User: Which surface of this Enterococcus OsmC family protein does my 68-residue minibinder cover?

Target: MVLNLILYPFFINLTSHHLQYLLLASLGACKVIVARSFAKVQGINLNDIRVEIDGVLDPDGFIGKNKAAKIGYSAIVSKFYIEADNTDEEISDFIAFIDRTCPVADIIKNAPTTKSEIHKL

Starting binder: QEVRVVVEAEEENEEEVTVAVVVAFVAAARNARLPKKGGRWILRIYINLRREGNRWRVEVTASPTKIQ

The predicted pose of the binder on its target:
Amino acid sequence: MVLNLILYPFFINLTSHHLQYLLLASLGACKVIVARSFAKVQGINLNDIRVEIDGVLDPDGFIGKNKAAKIGYSAIVSKFYIEADNTDEEISDFIAFIDRTCPVADIIKNAPTTKSEIHKL
Amino acid sequence: QEVRVVVEAEEENEEEVTVAVVVAFVAAARNARLPKKGGRWILRIYINLRREGNRWRVEVTASPTKIQ
Repeated sequence: MVLNLILYPFFINLTSHHLQYLLLASLGACKVIVARSFAKVQGINLNDIRVEIDGVLDPDGFIGKNKAAKIGYSAIVSKFYIEADNTDEEISDFIAFIDRTCPVADIIKNAPTTKSEIHKL
Repeated sequence: QEVRVVVEAEEENEEEVTVAVVVAFVAAARNARLPKKGGRWILRIYINLRREGNRWRVEVTASPTKIQ
């Protein structure tokens, strides 16, 4: 169980800020996985894709030190860096395809409805 | 002060590539430096998926940068 051996020690001391990093990582991972999974079908000979995700936040919002600061990210910015044996137009179309196909990006842009139910034990 | 994680996966195994990406970003995020003071911060995740022959190399880095 190579995956269990690698992941177990990394989960022991997670904090809420680590979870905020994991949100950005999920977004970037979604984009690179969509790129890898759909490149061939979209006619893209993909050699290298890099996604840089920046999340802007103020930790004082989360811990309550500054009520004017948003609790979570106030902005999330993605940059794509791609190397493929294709024309610039084909690559531009492919990046647009990635952006509209990524489920994690859709969740962020189009917030789902949420509900919390309380069941005291 | 960046945390860098590299994992490799065979090209023809799509599930192995996906697992490699997940393993790498969990490790990078777990080991990332956290904001220590208030104010505006950029938390950055950089994910690179690069073809190297018959394998994909996954590299993830995580870093914070204070604005202001």

Model: It covers an exposed strand edge, target Asn47 to Leu57, and the neighbouring helix, roughly His17 to Arg36. The binder's second strand pairs with that edge, while its helix and the following loop lie against the target helix. All structures and binding outcomes here are predictions from modelled interfaces, not measurements.

User: Binder Arg30, in the helix, hydrogen-bonds to the backbone of target Pro9 and Phe10 and touches Leu14. Does Arg30→Leu favour or disfavour binding?

Model: It favours predicted binding, and this mutant becomes the current lead. Leucine keeps a backbone hydrogen bond to target His18 and rests on Leu22, while contacts with target Leu3, Phe10 and Phe11 disappear. A nonpolar side chain probably suits this helix face.

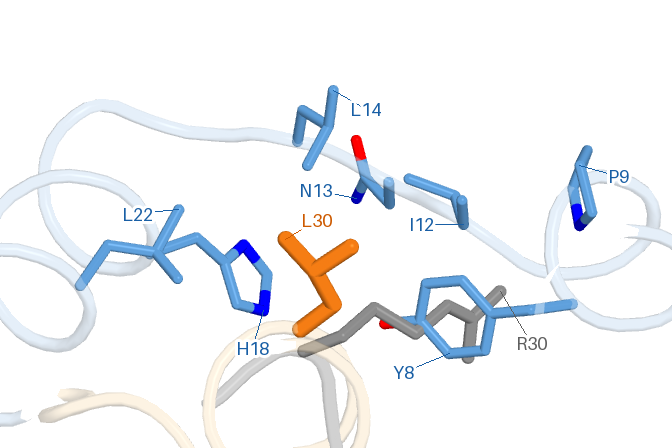
Arg30→Leu, with the old side chain gray, the new one orange, and target residues including Leu14, His18 and Leu22 blue. Each close-up shows one of several predicted models, with close polar atoms joined by dashes; the text counts only contacts that most of the models share.

User: Binder Phe25 lies against target Leu22, Ala25, Ser26 and Ala29. How would you describe the impact of Phe25→Ala?

Model: Strongly negative, most likely, with no reliable bound arrangement predicted. In this version of the binder, losing the ring may leave a gap between the helices that nothing compensates for.

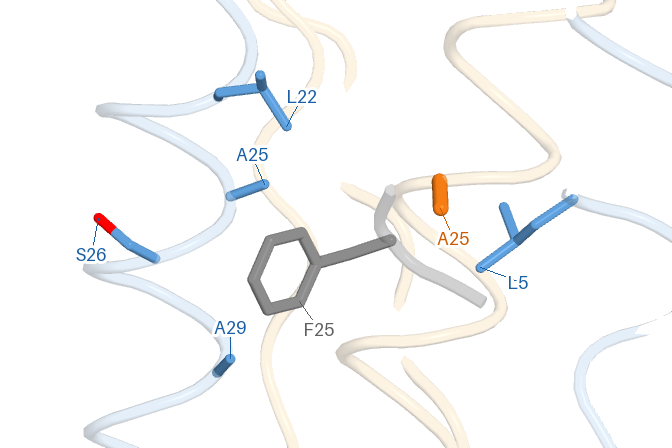
Phe25→Ala overlaid on the earlier pose, near target Leu22, Ala25 and Ala29.

User: Binder Leu30 touches target Leu22, and binder Arg44 forms salt bridges with target Glu52 and Asp54. Does Leu30→Ile with Arg44→Phe raise, lower or preserve binding?

Model: It lowers predicted binding sharply, leaving the binder's placement uncertain. Lost charge pairing or a beta-branched residue in the helix could be responsible.

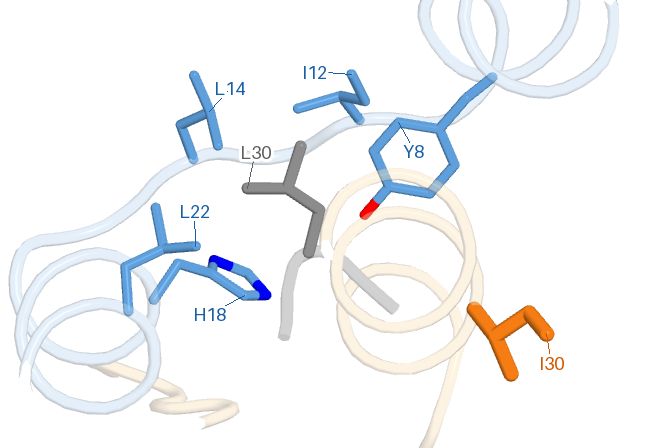
Leu30→Ile overlaid on the earlier pose, near target His18 and Leu22.

User: Binder Pro64, in the third strand, only grazes target Tyr21. Is Pro64→Tyr favourable or unfavourable?

Model: Neither, by prediction, so the current lead stays. Tyrosine also hardly reaches target Tyr21, and small gains and losses elsewhere may cancel.

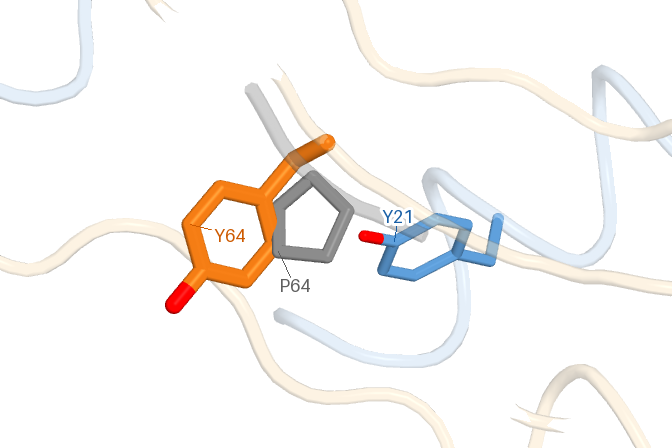
Pro64→Tyr beside target Tyr21.

User: Binder Glu14 hydrogen-bonds to target Ser37, and the backbone of binder Gly39 to target Asp58. What is the impact of Glu14→Gln with Gly39→Asn?

Model: Very negative, most likely; no convincing complex is modelled. The helix may need its charge, or the loop its flexible glycine, but the pair cannot tell us which.

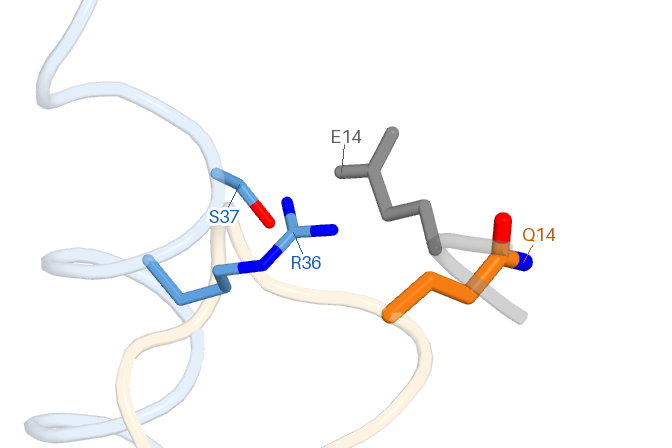
Glu14→Gln overlaid on the earlier pose, near target Arg36 and Ser37.

User: Binder Arg44 reaches from the pairing strand to target Glu52 and Asp54. Does Arg44→Ile alone raise, lower or preserve binding?

Model: It greatly lowers expected binding, and no dependable pose emerges. Isoleucine generally suits strands, so the likely cost is losing the positive charge between two acids.

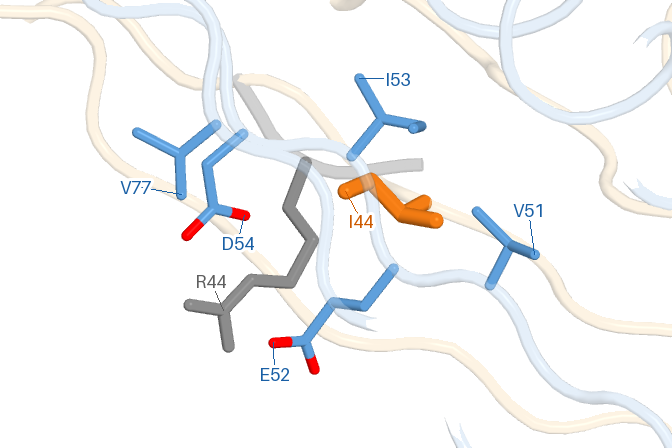
Arg44→Ile overlaid on the earlier pose, near target Glu52 and Asp54.

User: Binder Phe25 sits against the target helix, and binder Leu49 against target Val32 and Arg36. Does Phe25→Tyr with Leu49→Ser favour binding?

Model: It heavily disfavours binding in the prediction, which gives no trustworthy placement. Both mutations put hydroxyls into largely nonpolar packing, and either might do the damage.

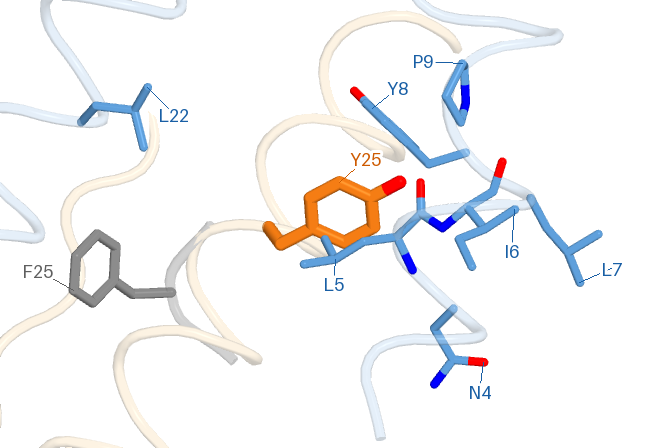
Phe25→Tyr overlaid on the earlier pose, near target Leu5, Leu7 and Leu22.

User: Binder Leu34, in the loop, touches target His17, His18 and Tyr21. What impact has Leu34→Asp, combined with Leu49→Tyr at the target Val32 contact?

Model: A severely negative one, most likely, without a settled model of the complex. Aspartate may be costly to bury, or tyrosine too bulky for its site.

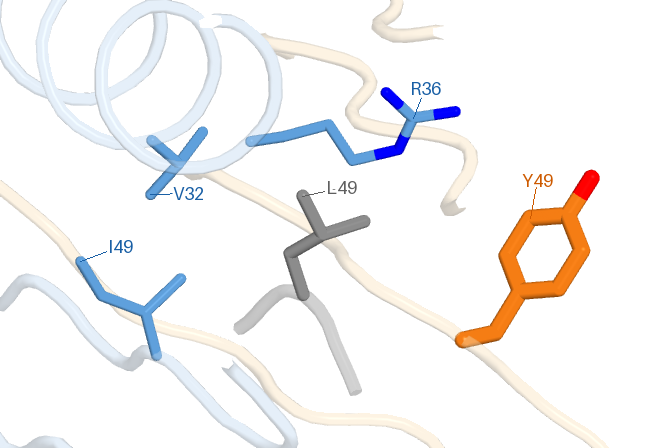
Leu49→Tyr overlaid on the earlier pose, near target Val32, Arg36 and Ile49.

User: Binder Ser63, in the third strand, makes a backbone hydrogen bond to target Tyr21. Does Ser63→Met raise, lower or preserve binding?

Model: It lowers computed binding steeply, and the docking becomes uncertain. Methionine could make the same backbone bond, so the contacts don't explain this.

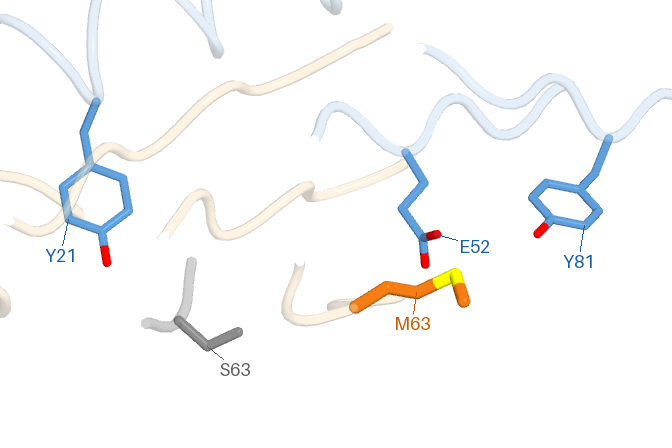
Ser63→Met overlaid on the earlier pose, near target Tyr21, Glu52 and Tyr81.

User: Binder Lys37, in the loop, just brushes target Pro59. Does Lys37→Pro favour or disfavour binding?

Model: It strongly favours predicted binding and joins the current lead. Proline sits against target Ile63, binder Gly38 gains a backbone hydrogen bond to target Asp60, and binder Arg40 meets target Asp58. The rigid ring plausibly holds the loop in a shape that fits this patch.

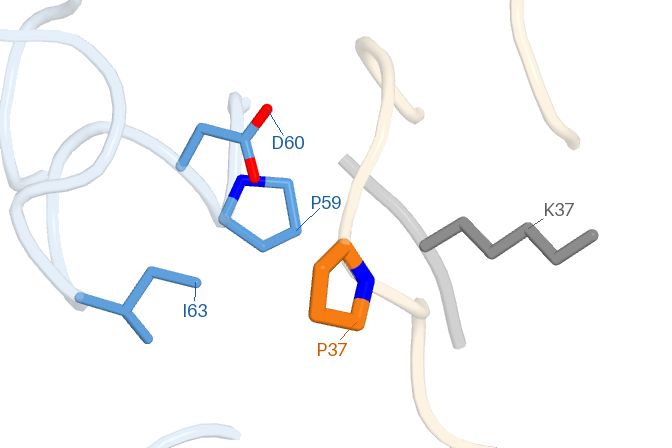
Lys37→Pro beside target Pro59, Asp60 and Ile63.

User: Binder Ala32, earlier in that loop, rests on target Tyr21. How would you describe the impact of Ala32→Thr?

Model: Strongly negative, the prediction suggests. Threonine still touches target Tyr21, while distant binder Glu14 loses its packing with target Ser37. A branched side chain may fit poorly here, though the contacts leave the cause unclear.

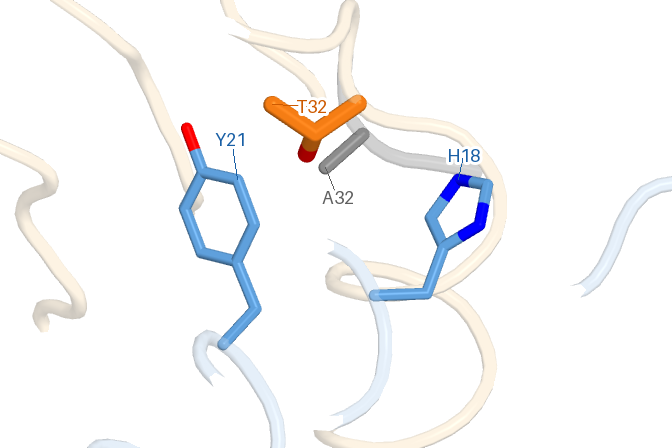
Ala32→Thr beside target His18 and Tyr21.

User: Binder Phe25 contacts target Leu22, Ala25 and Ala29, and binder Tyr46 leans on target Arg50. Does Phe25→Ala with Tyr46→Arg raise, lower or preserve binding?

Model: It raises predicted binding, and both mutations enter the current lead. Binder Arg46 forms a salt bridge with target Glu52, despite the like charge of target Arg50 nearby. The new alanine scarcely reaches the target, but binder Thr18 gains contact with target Ile33, and binder Val26 and Leu30 with target Leu22.

Charge pairing and helix repacking may offset the missing ring. However, Tyr46→Arg is not tested alone, and the earlier Phe25→Ala mutant lacks binder Pro37, so neither mutation can take the credit.

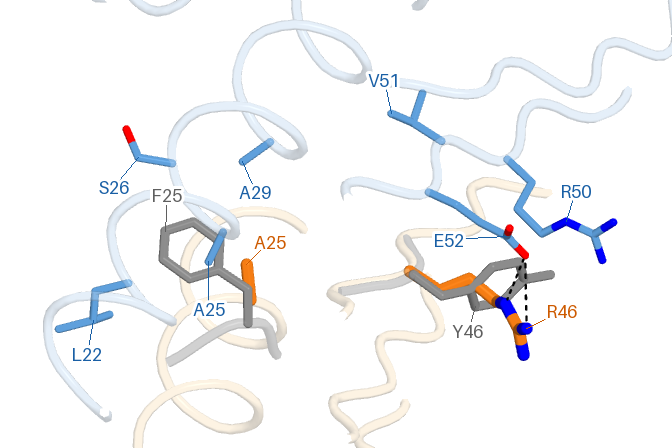
Tyr46→Arg and Phe25→Ala with target Leu22, Ala25, Ala29, Arg50 and Glu52.

User: Binder Arg44 still bridges target Glu52 and Asp54, and binder Arg50 touches target Asp48. Is Arg44→Phe with Arg50→Lys favourable?

Model: It is predicted to be highly unfavourable, with no credible bound pose. Lysine keeps its position's charge, so the lost salt bridges are the likelier cause, as with Arg44→Ile.

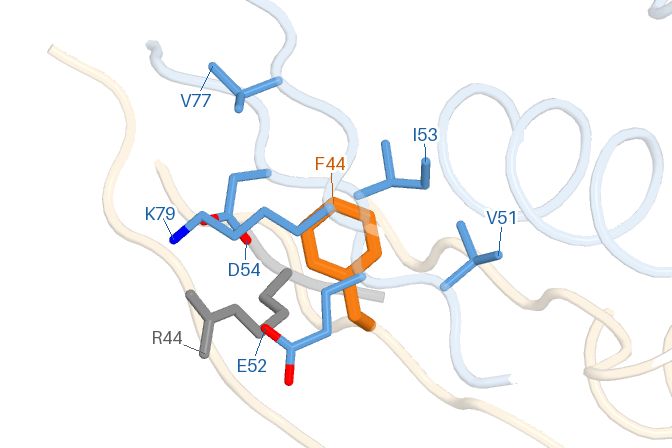
Arg44→Phe overlaid on the earlier pose, near target Glu52, Asp54 and Lys79.

User: Binder Val22, in the helix, hardly reaches target Ile33. What is the impact of Val22→Leu?

Model: Negligible, most likely, and the current lead keeps valine. Leucine does pack against target Ile33 in the model, but that contact apparently adds little.

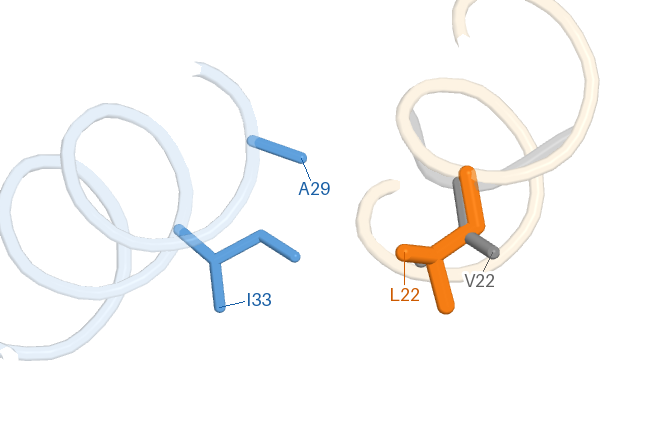
Val22→Leu beside target Ala29 and Ile33.

User: Binder Leu34 touches target Leu14, His17 and His18, and binder Leu49 touches target Val32, Arg36 and Ile49. Does Leu34→Ile with Leu49→Arg raise, lower or preserve binding?

Model: It lowers modelled binding drastically, and the binder finds no clear position. Arginine might repel target Arg36, or isoleucine might disturb the loop's fit.

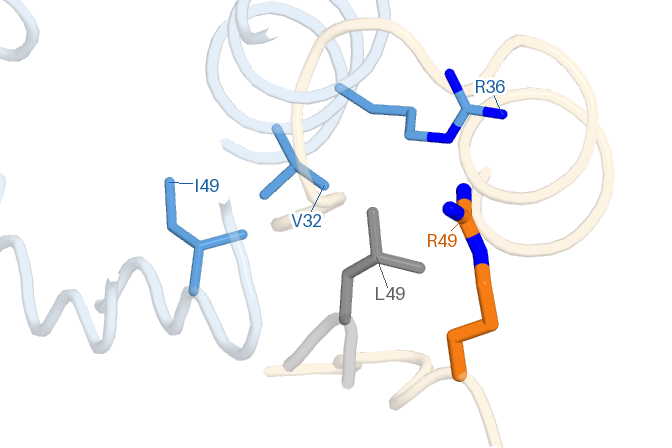
Leu49→Arg overlaid on the earlier pose, near target Val32, Arg36 and Ile49.

User: Binder Arg51, on the pairing strand, hydrogen-bonds to the backbone of target Leu46 and lies along Asn47. Does Arg51→Ser favour or disfavour binding?

Model: It strongly disfavours predicted binding. Serine keeps the backbone pairing with target Asn47 but loses the side-chain contacts, and binder Arg44 loses its bridge to target Glu52. The long arginine may anchor this end of the strand.

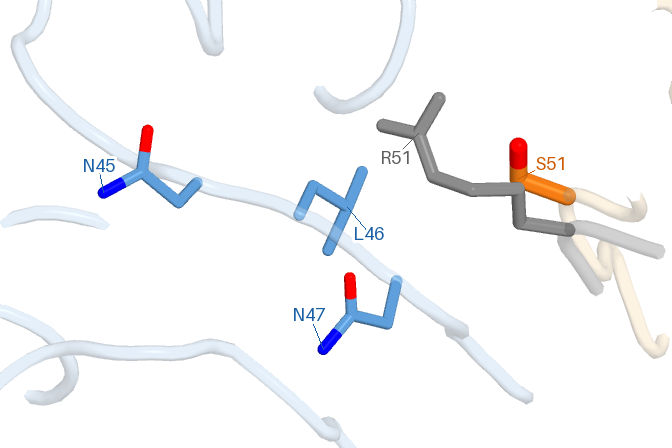
Arg51→Ser beside target Asn45, Leu46 and Asn47.

User: Binder Ile67, near the chain's end, skims target Val56. How would you describe the impact of Ile67→Tyr?

Model: Very negative, according to the prediction. Tyrosine makes fuller contact with target Val56, so the contacts don't account for the drop.

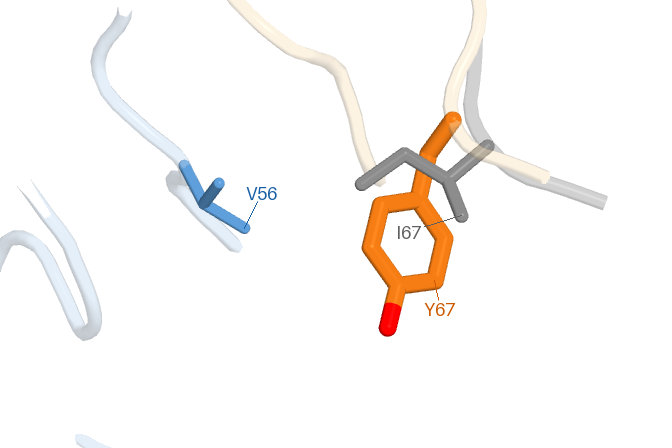
Ile67→Tyr beside target Val56.

User: Binder Leu43 nestles among target Tyr21, Leu57 and Tyr73. Does Leu43→Ile raise, lower or preserve binding?

Model: It preserves predicted binding, and the current lead is unchanged. Isoleucine keeps those contacts and adds target Leu24, while target Tyr21 trades binder Ile45, Ala62 and Ser63 for Pro35. Either aliphatic shape seems to fit.

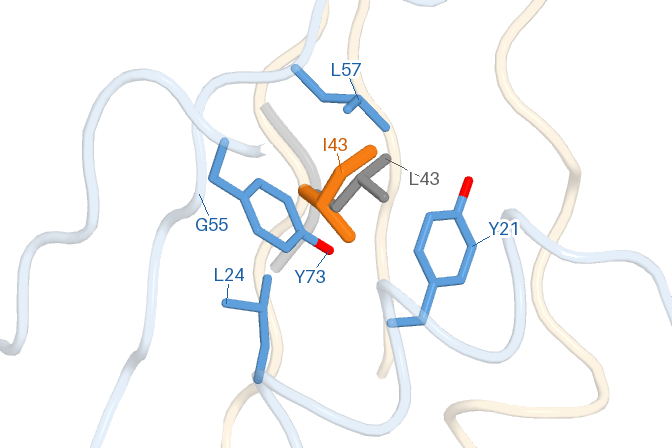
Leu43→Ile among target Tyr21, Leu24, Leu57 and Tyr73.

User: Which design comes out best overall?

Model: The one carrying Phe25→Ala, Arg30→Leu, Lys37→Pro and Tyr46→Arg. Its predicted binding is far better than the start's, and its interface is modelled with confidence.

Final binder: QEVRVVVEAEEENEEEVTVAVVVAAVAAALNARLPKPGGRWILRIRINLRREGNRWRVEVTASPTKIQ

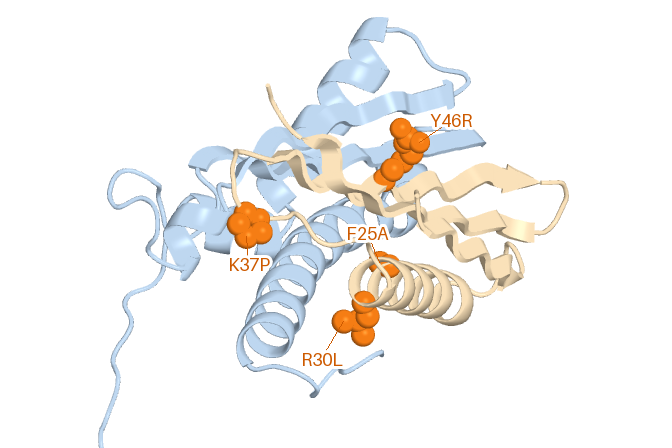
The final complex, with the target pale blue, the binder pale orange and side chains that differ from the start as orange spheres.

User: What does this target want from a binder?

Model: The predictions favour a strand paired along the target's edge, with aliphatic binder residues 43, 45, 47 and 49 facing the target helix, although 45 and 47 are untested. On the other face, they favour binder Arg44, and probably Arg46, beside the acidic patch of target Glu52 and Asp54, with binder Arg51 securing the strand's end.

Elsewhere in the binder, they favour leucine at 30, a small residue at 32 and proline at 37. Alanine at 25 fares well only alongside Pro37 and Arg46.

They argue against removing the charge at binder 44, shortening 51, or enlarging 32, 63 or 67. Both leucines at 34 and 49 are worth keeping, as are Glu14 and Gly39, though that evidence comes only from paired mutations.